The target is an IST1-like protein from Pentapetalae: MLDGLLKSKFYSRCKSDIKQTRARVELIKKKRNAMQKYLRNDIADLLKNGLDYNAYGRAEGLLNELDRSSCFEFVDQCCVTIANNLGTMDKQRECPQECREAVASLMFGAAILAELPELRQLRTLFSERYTNALEFYVDKQFMEKLKPSRPSKETKLQLLQEIAAGSGMEWSSKALENQLFHETAGKKVRPAE

The starting binder is a 63-residue minibinder: MRRRSAKRFRRLYRIFKRRFADNPFVQLLLSYLYDWFEDGDDDDDDDDDLDEILDLMERYFFD

Predicted complex (target, then binder):
Amino acid sequence: MLDGLLKSKFYSRCKSDIKQTRARVELIKKKRNAMQKYLRNDIADLLKNGLDYNAYGRAEGLLNELDRSSCFEFVDQCCVTIANNLGTMDKQRECPQECREAVASLMFGAAILAELPELRQLRTLFSERYTNALEFYVDKQFMEKLKPSRPSKETKLQLLQEIAAGSGMEWSSKALENQLFHETAGKKVRPAE
Amino acid sequence: MRRRSAKRFRRLYRIFKRRFADNPFVQLLLSYLYDWFEDGDDDDDDDDDLDEILDLMERYFFD
């Protein structure tokens, strides 16, 4: 009769771990947003001074920072989904369909995101509560963004073009493309005699 | 050095894939780490990736 008013240890632990996770994600997001702004400004300055190859060398780092920040945004959204459904999750043994992606993705992310130790508590909690079959619900884009990407030359050049345009400079990638061709040719082909 | 780390990864991968054959999240994680390991084989930065992959394995399986 009063079962809906009594909160389980699952509910209390999940609510606490979600709150702690969201608080840490907030701090991480602020730090990473400041780093992204710095890296963008650094790249823009290099392009302005004609140091295109140096700007190109910075592009991968910025792209990986953007992917990592996207991962933390996704973690926060998973936490919001779980928080909004915690009452339903507490009243049934099976993970509600609305939460399966969020729960599975946090369990997977717990193995990769060392910056979020609170995810290990959530992984333990969900592993104890849910017996199996959630691995199929891990978000695939999240999995891909959790590892460092090796962006293509074209992706890096596009980023430089966007930064140049956003800074109001007229910049052509042509000189850089020629330099990258010579760097690649020098590494792979010896001069013929 | 890279040869030793790659051999260590392959050995640990085989051991854990067999030891945890009935744990689907472990199988997913191992497949993910193997794919990451293979993607890094030909790159200048592959020593950093391999160190990170090994660190993740050790934290997950020995923590």

The site combines a largely hydrophobic helical surface, including the target's Met107, Phe108, Ala111, Ile112 and Met143, with charged residues such as Arg123, Glu135, Lys147 and Arg150. The binder meets it with its second and third helices. All structures and outcomes here are a model's predictions, plausible but untested by experiment.

## Round 1

What follows from changing the binder's Phe25 to Asn, in helix 2?

Result: Predicted binding is greatly reduced. Phe25 lies against the target's Ala104, Met107, Phe108, Leu134, Glu135 and Val138, whereas the variant cannot be placed with confidence. A small polar amide probably suits this greasy patch poorly.

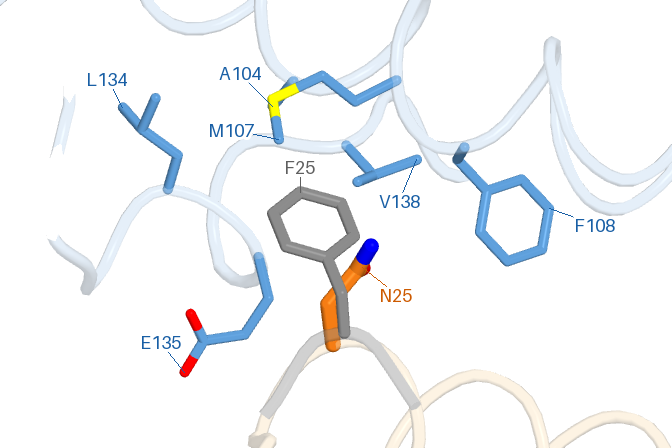
Phe25 to Asn, laid onto the earlier pose near Met107, Phe108 and Leu134, with the old side chain gray, the new orange and target residues blue. Only one of the repeated predictions is pictured each time, with dashes for its possible hydrogen bonds; the description keeps to bonds found in a majority of the models.

## Round 2

How does the binder fare with Pro24 to Gly, also in helix 2?

Result: This is predicted to improve binding, and Gly24 enters the running best. Proline rests on the target's Glu135, which glycine only grazes. The contacts do not explain the gain, though a freer backbone may help the helix settle.

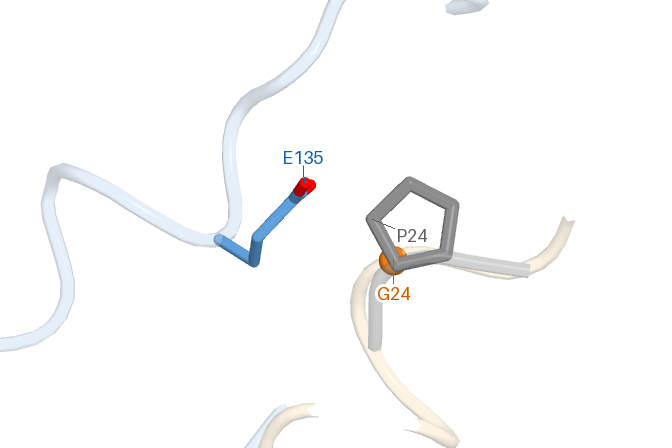
Pro24 to Gly beside the target's Glu135.

## Round 3

What about Leu28 to Ile and Tyr32 to Leu in helix 2, with Asp47 to Asn in a loop?

Result: Predicted binding is sharply reduced, and no reliable pose emerges. In the running best, Leu28 contacts the target's Phe108, Glu135, Val138 and Met143, Tyr32 hydrogen-bonds to the backbone of Met143 and Lys147, and Asp47 has no steady partner. Leucine lacks tyrosine's hydroxyl and isoleucine branches differently from leucine, so either could matter, but their effects cannot be separated.

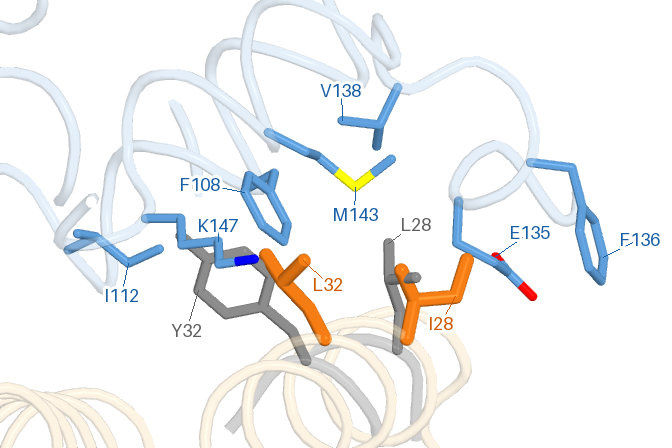
Tyr32 to Leu and Leu28 to Ile near the target's Phe108, Val138, Met143 and Lys147.

## Round 4

What comes of Leu29 to Ile and Asp35 to Glu in helix 2, plus Asp43 to Glu in the loop?

Result: Predicted binding is essentially unchanged, so none is kept. Ile29 covers the target's Phe108 and Ala111 just as leucine does. Glu35 gains a salt bridge to Lys147 but also approaches the like-charged Glu144, possibly canceling any benefit. Position 43 still has no steady contact.

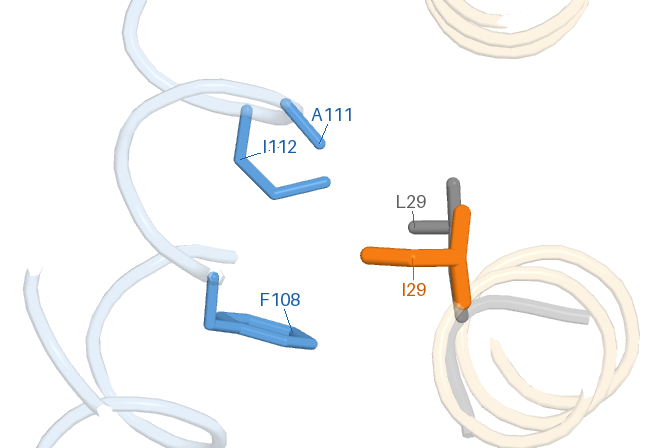
Leu29 to Ile with the target's Phe108, Ala111 and Ile112.

## Round 5

What is the effect of Leu29 to Tyr and Tyr32 to Trp in helix 2, with Glu52 to Leu in helix 3?

Result: Together they are predicted to impair binding and are dropped. Tyr29 trades the target's Ala111 for Ile112, Trp32 adds Ile112 and Leu146, and Leu52 settles against Pro148. However, position 32 loses its hydrogen bond to the Lys147 backbone, and the binder's Asp39 loses its salt bridge to that lysine. The larger rings may disturb the fit, although no change is isolated.

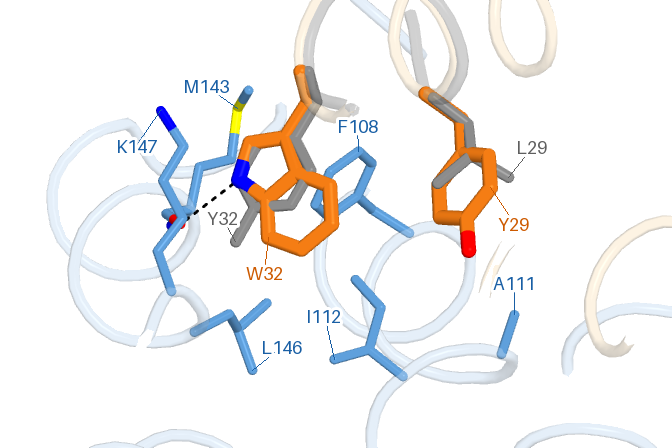
Tyr32 to Trp and Leu29 to Tyr near the target's Phe108, Ile112, Leu146 and Lys147.

## Round 6

What happens with Phe25 to Pro and Asp39 to Asn in helix 2, alongside Glu52 to Lys in helix 3?

Result: Predicted binding is heavily reduced, leaving the pose uncertain. Proline removes the Phe25 ring and may distort the helix. Asn39 lacks the charge that pairs with the target's Lys147, and Lys52 replaces a glutamate that only brushes Pro148. Any of them could contribute.

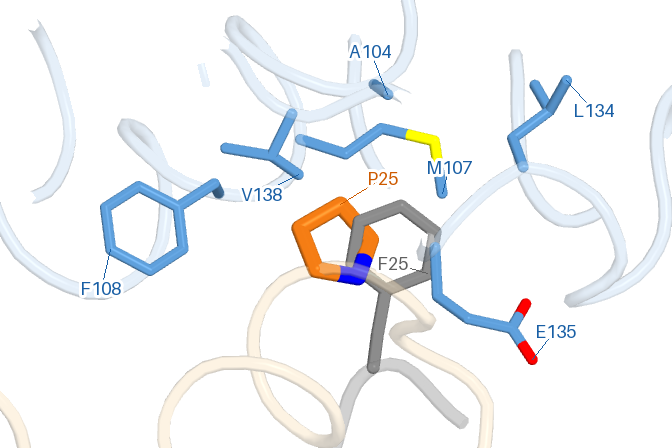
Phe25 to Pro near the target's Met107, Phe108 and Leu134.

## Round 7

How does Ser5 to Pro, early in helix 1, turn out?

Result: Predicted binding stays about level, and Ser5 remains. Neither residue steadily touches the target, and proline is often tolerated near the start of a helix.

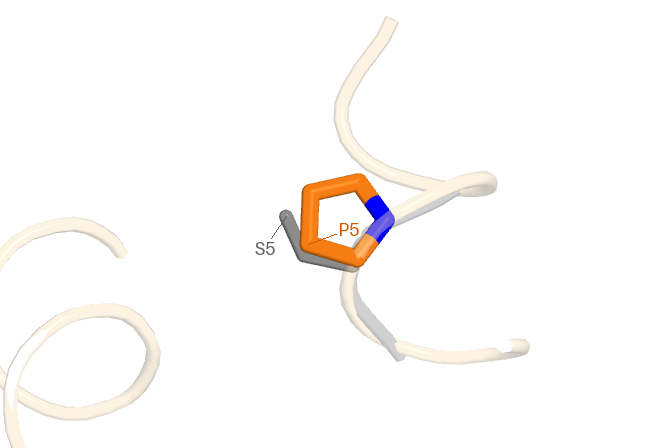
Ser5 to Pro, with no target residue close enough to show.

## Round 8

What do Asp48 to Pro, Leu56 to Ile and Tyr60 to Asn, all in helix 3, do together?

Result: Predicted binding is improved, and all three join the running best. Where Tyr60 simply leans on the target's Ala111 and Arg123, Asn60 hydrogen-bonds to Arg123 and the Ala111 backbone. The binder's Arg59 also gains a hydrogen bond to the Ile112 backbone. Ile56 keeps leucine's contact with Ile112, and position 48 has no steady partner before or after. The new hydrogen bonds are a plausible cause, but the credit belongs to the set.

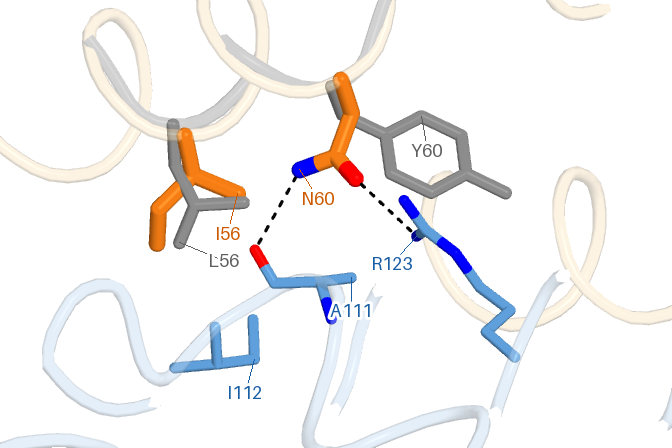
Tyr60 to Asn and Leu56 to Ile with the target's Ala111, Ile112 and Arg123.

## Round 9

What does Phe25 to Met do in helix 2?

Result: Predicted binding is much the same, so Phe25 stays. Methionine keeps the target's Met107 and Glu135 while exchanging Ala104 and Leu134 for Phe108 and Val138. A long, flexible hydrophobic chain can apparently stand in for the ring.

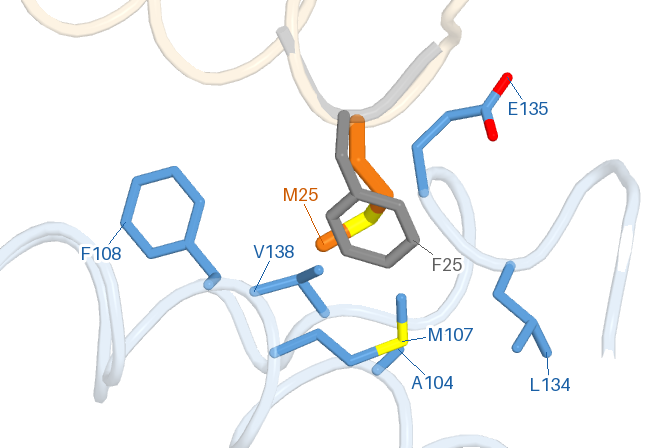
Phe25 to Met among the target's Met107, Phe108, Glu135 and Val138.

## Round 10

What follows from Phe16 to Tyr in helix 1?

Result: Predicted binding hardly moves, and the change is left out. With or without the hydroxyl, this ring makes no lasting target contact.

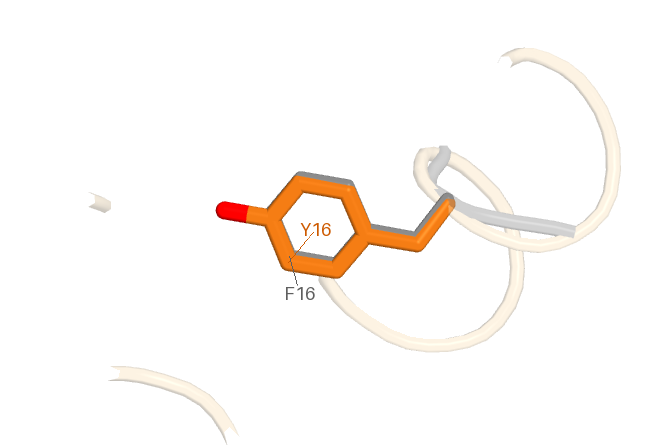
Phe16 to Tyr, with no target residue near enough to draw.

## Round 11

How does the loop change Asp41 to Asn fare?

Result: It leaves predicted binding about unchanged and is not retained. Neither residue engages the target steadily, so removing the charge breaks no stable pairing with it.

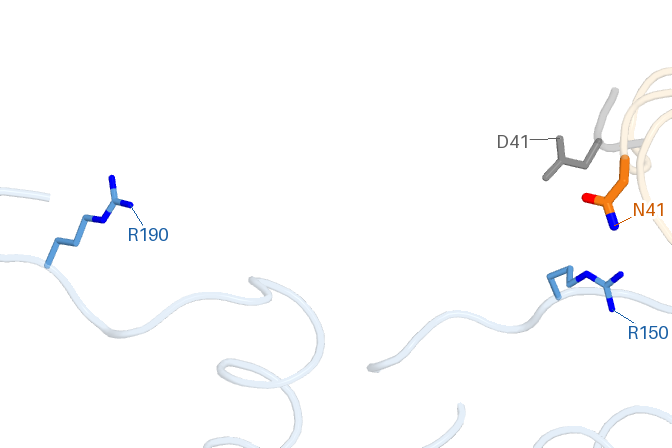
Asp41 to Asn, shown with the target's Arg150 and Arg190.

## Round 12

What comes of Asn60 to Glu in helix 3?

Result: The change is predicted to impair binding, so Asn60 stays. Glu60 forms a salt bridge with the target's Arg123 and touches Arg120, but gives up the hydrogen bond to the Ala111 backbone. The binder's Ile56 and Arg59 both lose hold of Ile112. Those losses seem to outweigh the charge pair and new packing by Phe25, Leu29 and Glu52.

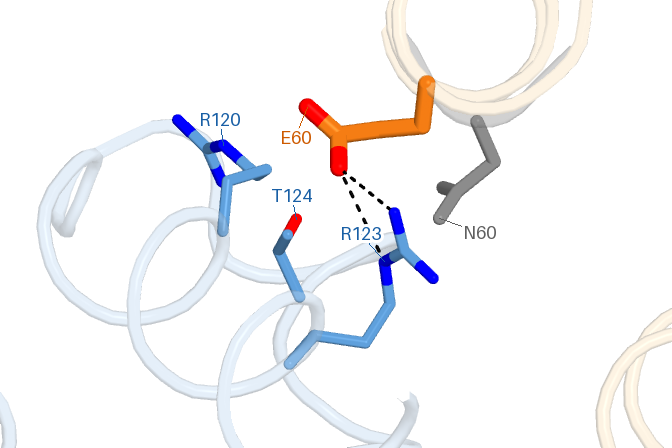
Asn60 to Glu near the target's Arg120, Arg123 and Thr124, with the old binder laid onto the new pose.

## Round 13

What is the effect of Phe25 to Val in helix 2?

Result: Predicted binding is reduced, and valine is not adopted. It retains only the target's Glu135, losing Ala104, Met107 and Leu134. Although hydrophobic, it is probably too short to span the patch as phenylalanine and methionine do.

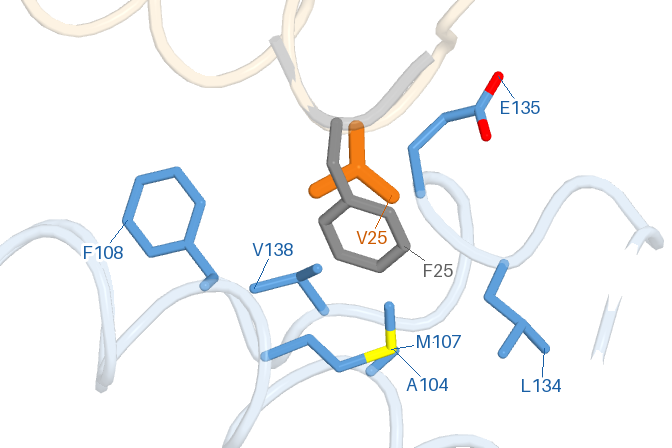
Phe25 to Val with the target's Ala104, Met107, Leu134 and Glu135.

## Round 14

What does the loop change Asp43 to Glu do alone?

Result: Predicted binding is effectively unchanged, and Asp43 remains. The longer side chain reaches the target's Arg190, where aspartate has no steady partner. Such a peripheral salt bridge may be worth little in water.

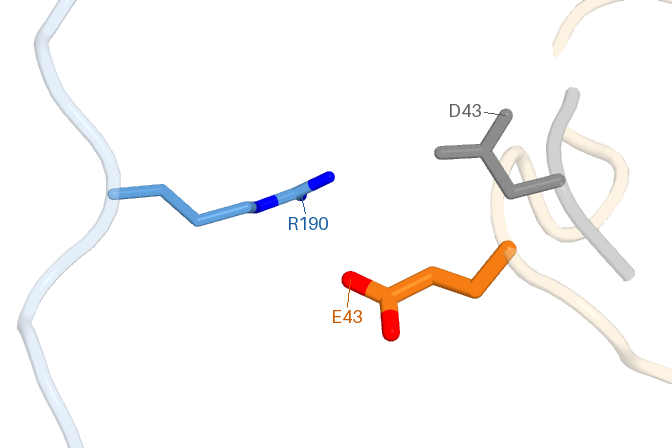
Asp43 to Glu beside the target's Arg190.

## Round 15

How do Phe25 to Met, Leu29 to Ile and Asp35 to Glu combine in helix 2?

Result: Predicted binding holds roughly steady, so none is carried forward. Met25 loses the target's Leu134 but adds Phe108 and Val138, Ile29 preserves the contacts with Phe108 and Ala111, and Glu35 finds no steady partner. Similar hydrophobic coverage probably explains the tie.

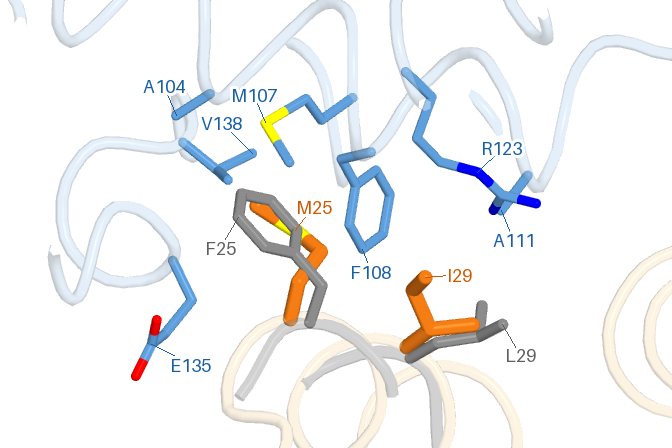
Phe25 to Met and Leu29 to Ile near the target's Met107, Phe108, Ala111 and Val138.

## The final design

The best design carries Pro24 to Gly, Asp48 to Pro, Leu56 to Ile and Tyr60 to Asn. Its interface is confidently modelled, and predicted binding is improved over the start.

Its sequence is: MRRRSAKRFRRLYRIFKRRFADNGFVQLLLSYLYDWFEDGDDDDDDDPDLDEILDIMERNFFD

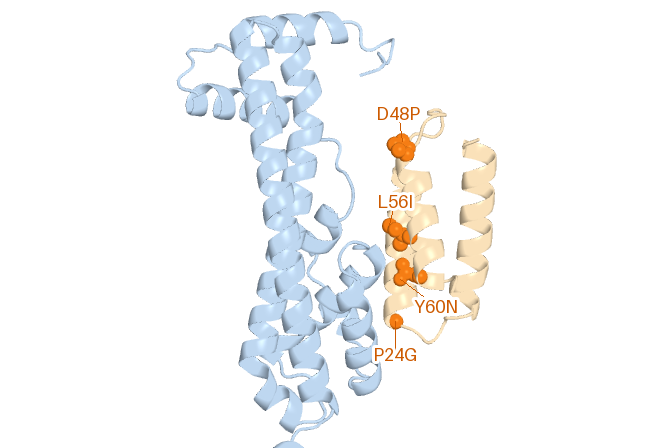
The final complex, with the target pale blue, the binder pale orange and side chains that differ from the start as orange spheres.

## What this target wants

The predictions favor a large hydrophobic residue, Phe or Met, at binder position 25 against the target's Met107 patch, preceded by Gly rather than Pro. Leu28 and Leu or Ile at 29 cover the target's Phe108, while Tyr32 combines packing with a hydrogen bond to the Met143 backbone. In helix 3, they favor an aliphatic residue at 56 against Ile112 and a small neutral amide at 60, bonding to Ala111 and Arg123. The binder's Trp36 against Pro148, Asp39 paired with Lys147 and Asp49 paired with Arg150 persist, though none is tested alone.

The predictions argue against short or polar residues at 25 and Glu at 60. Pro25, Ile28 with Leu32, and Tyr29 with Trp32 are also suspect, on the evidence of combined changes only. Extra peripheral salt bridges bring no clear predicted gain.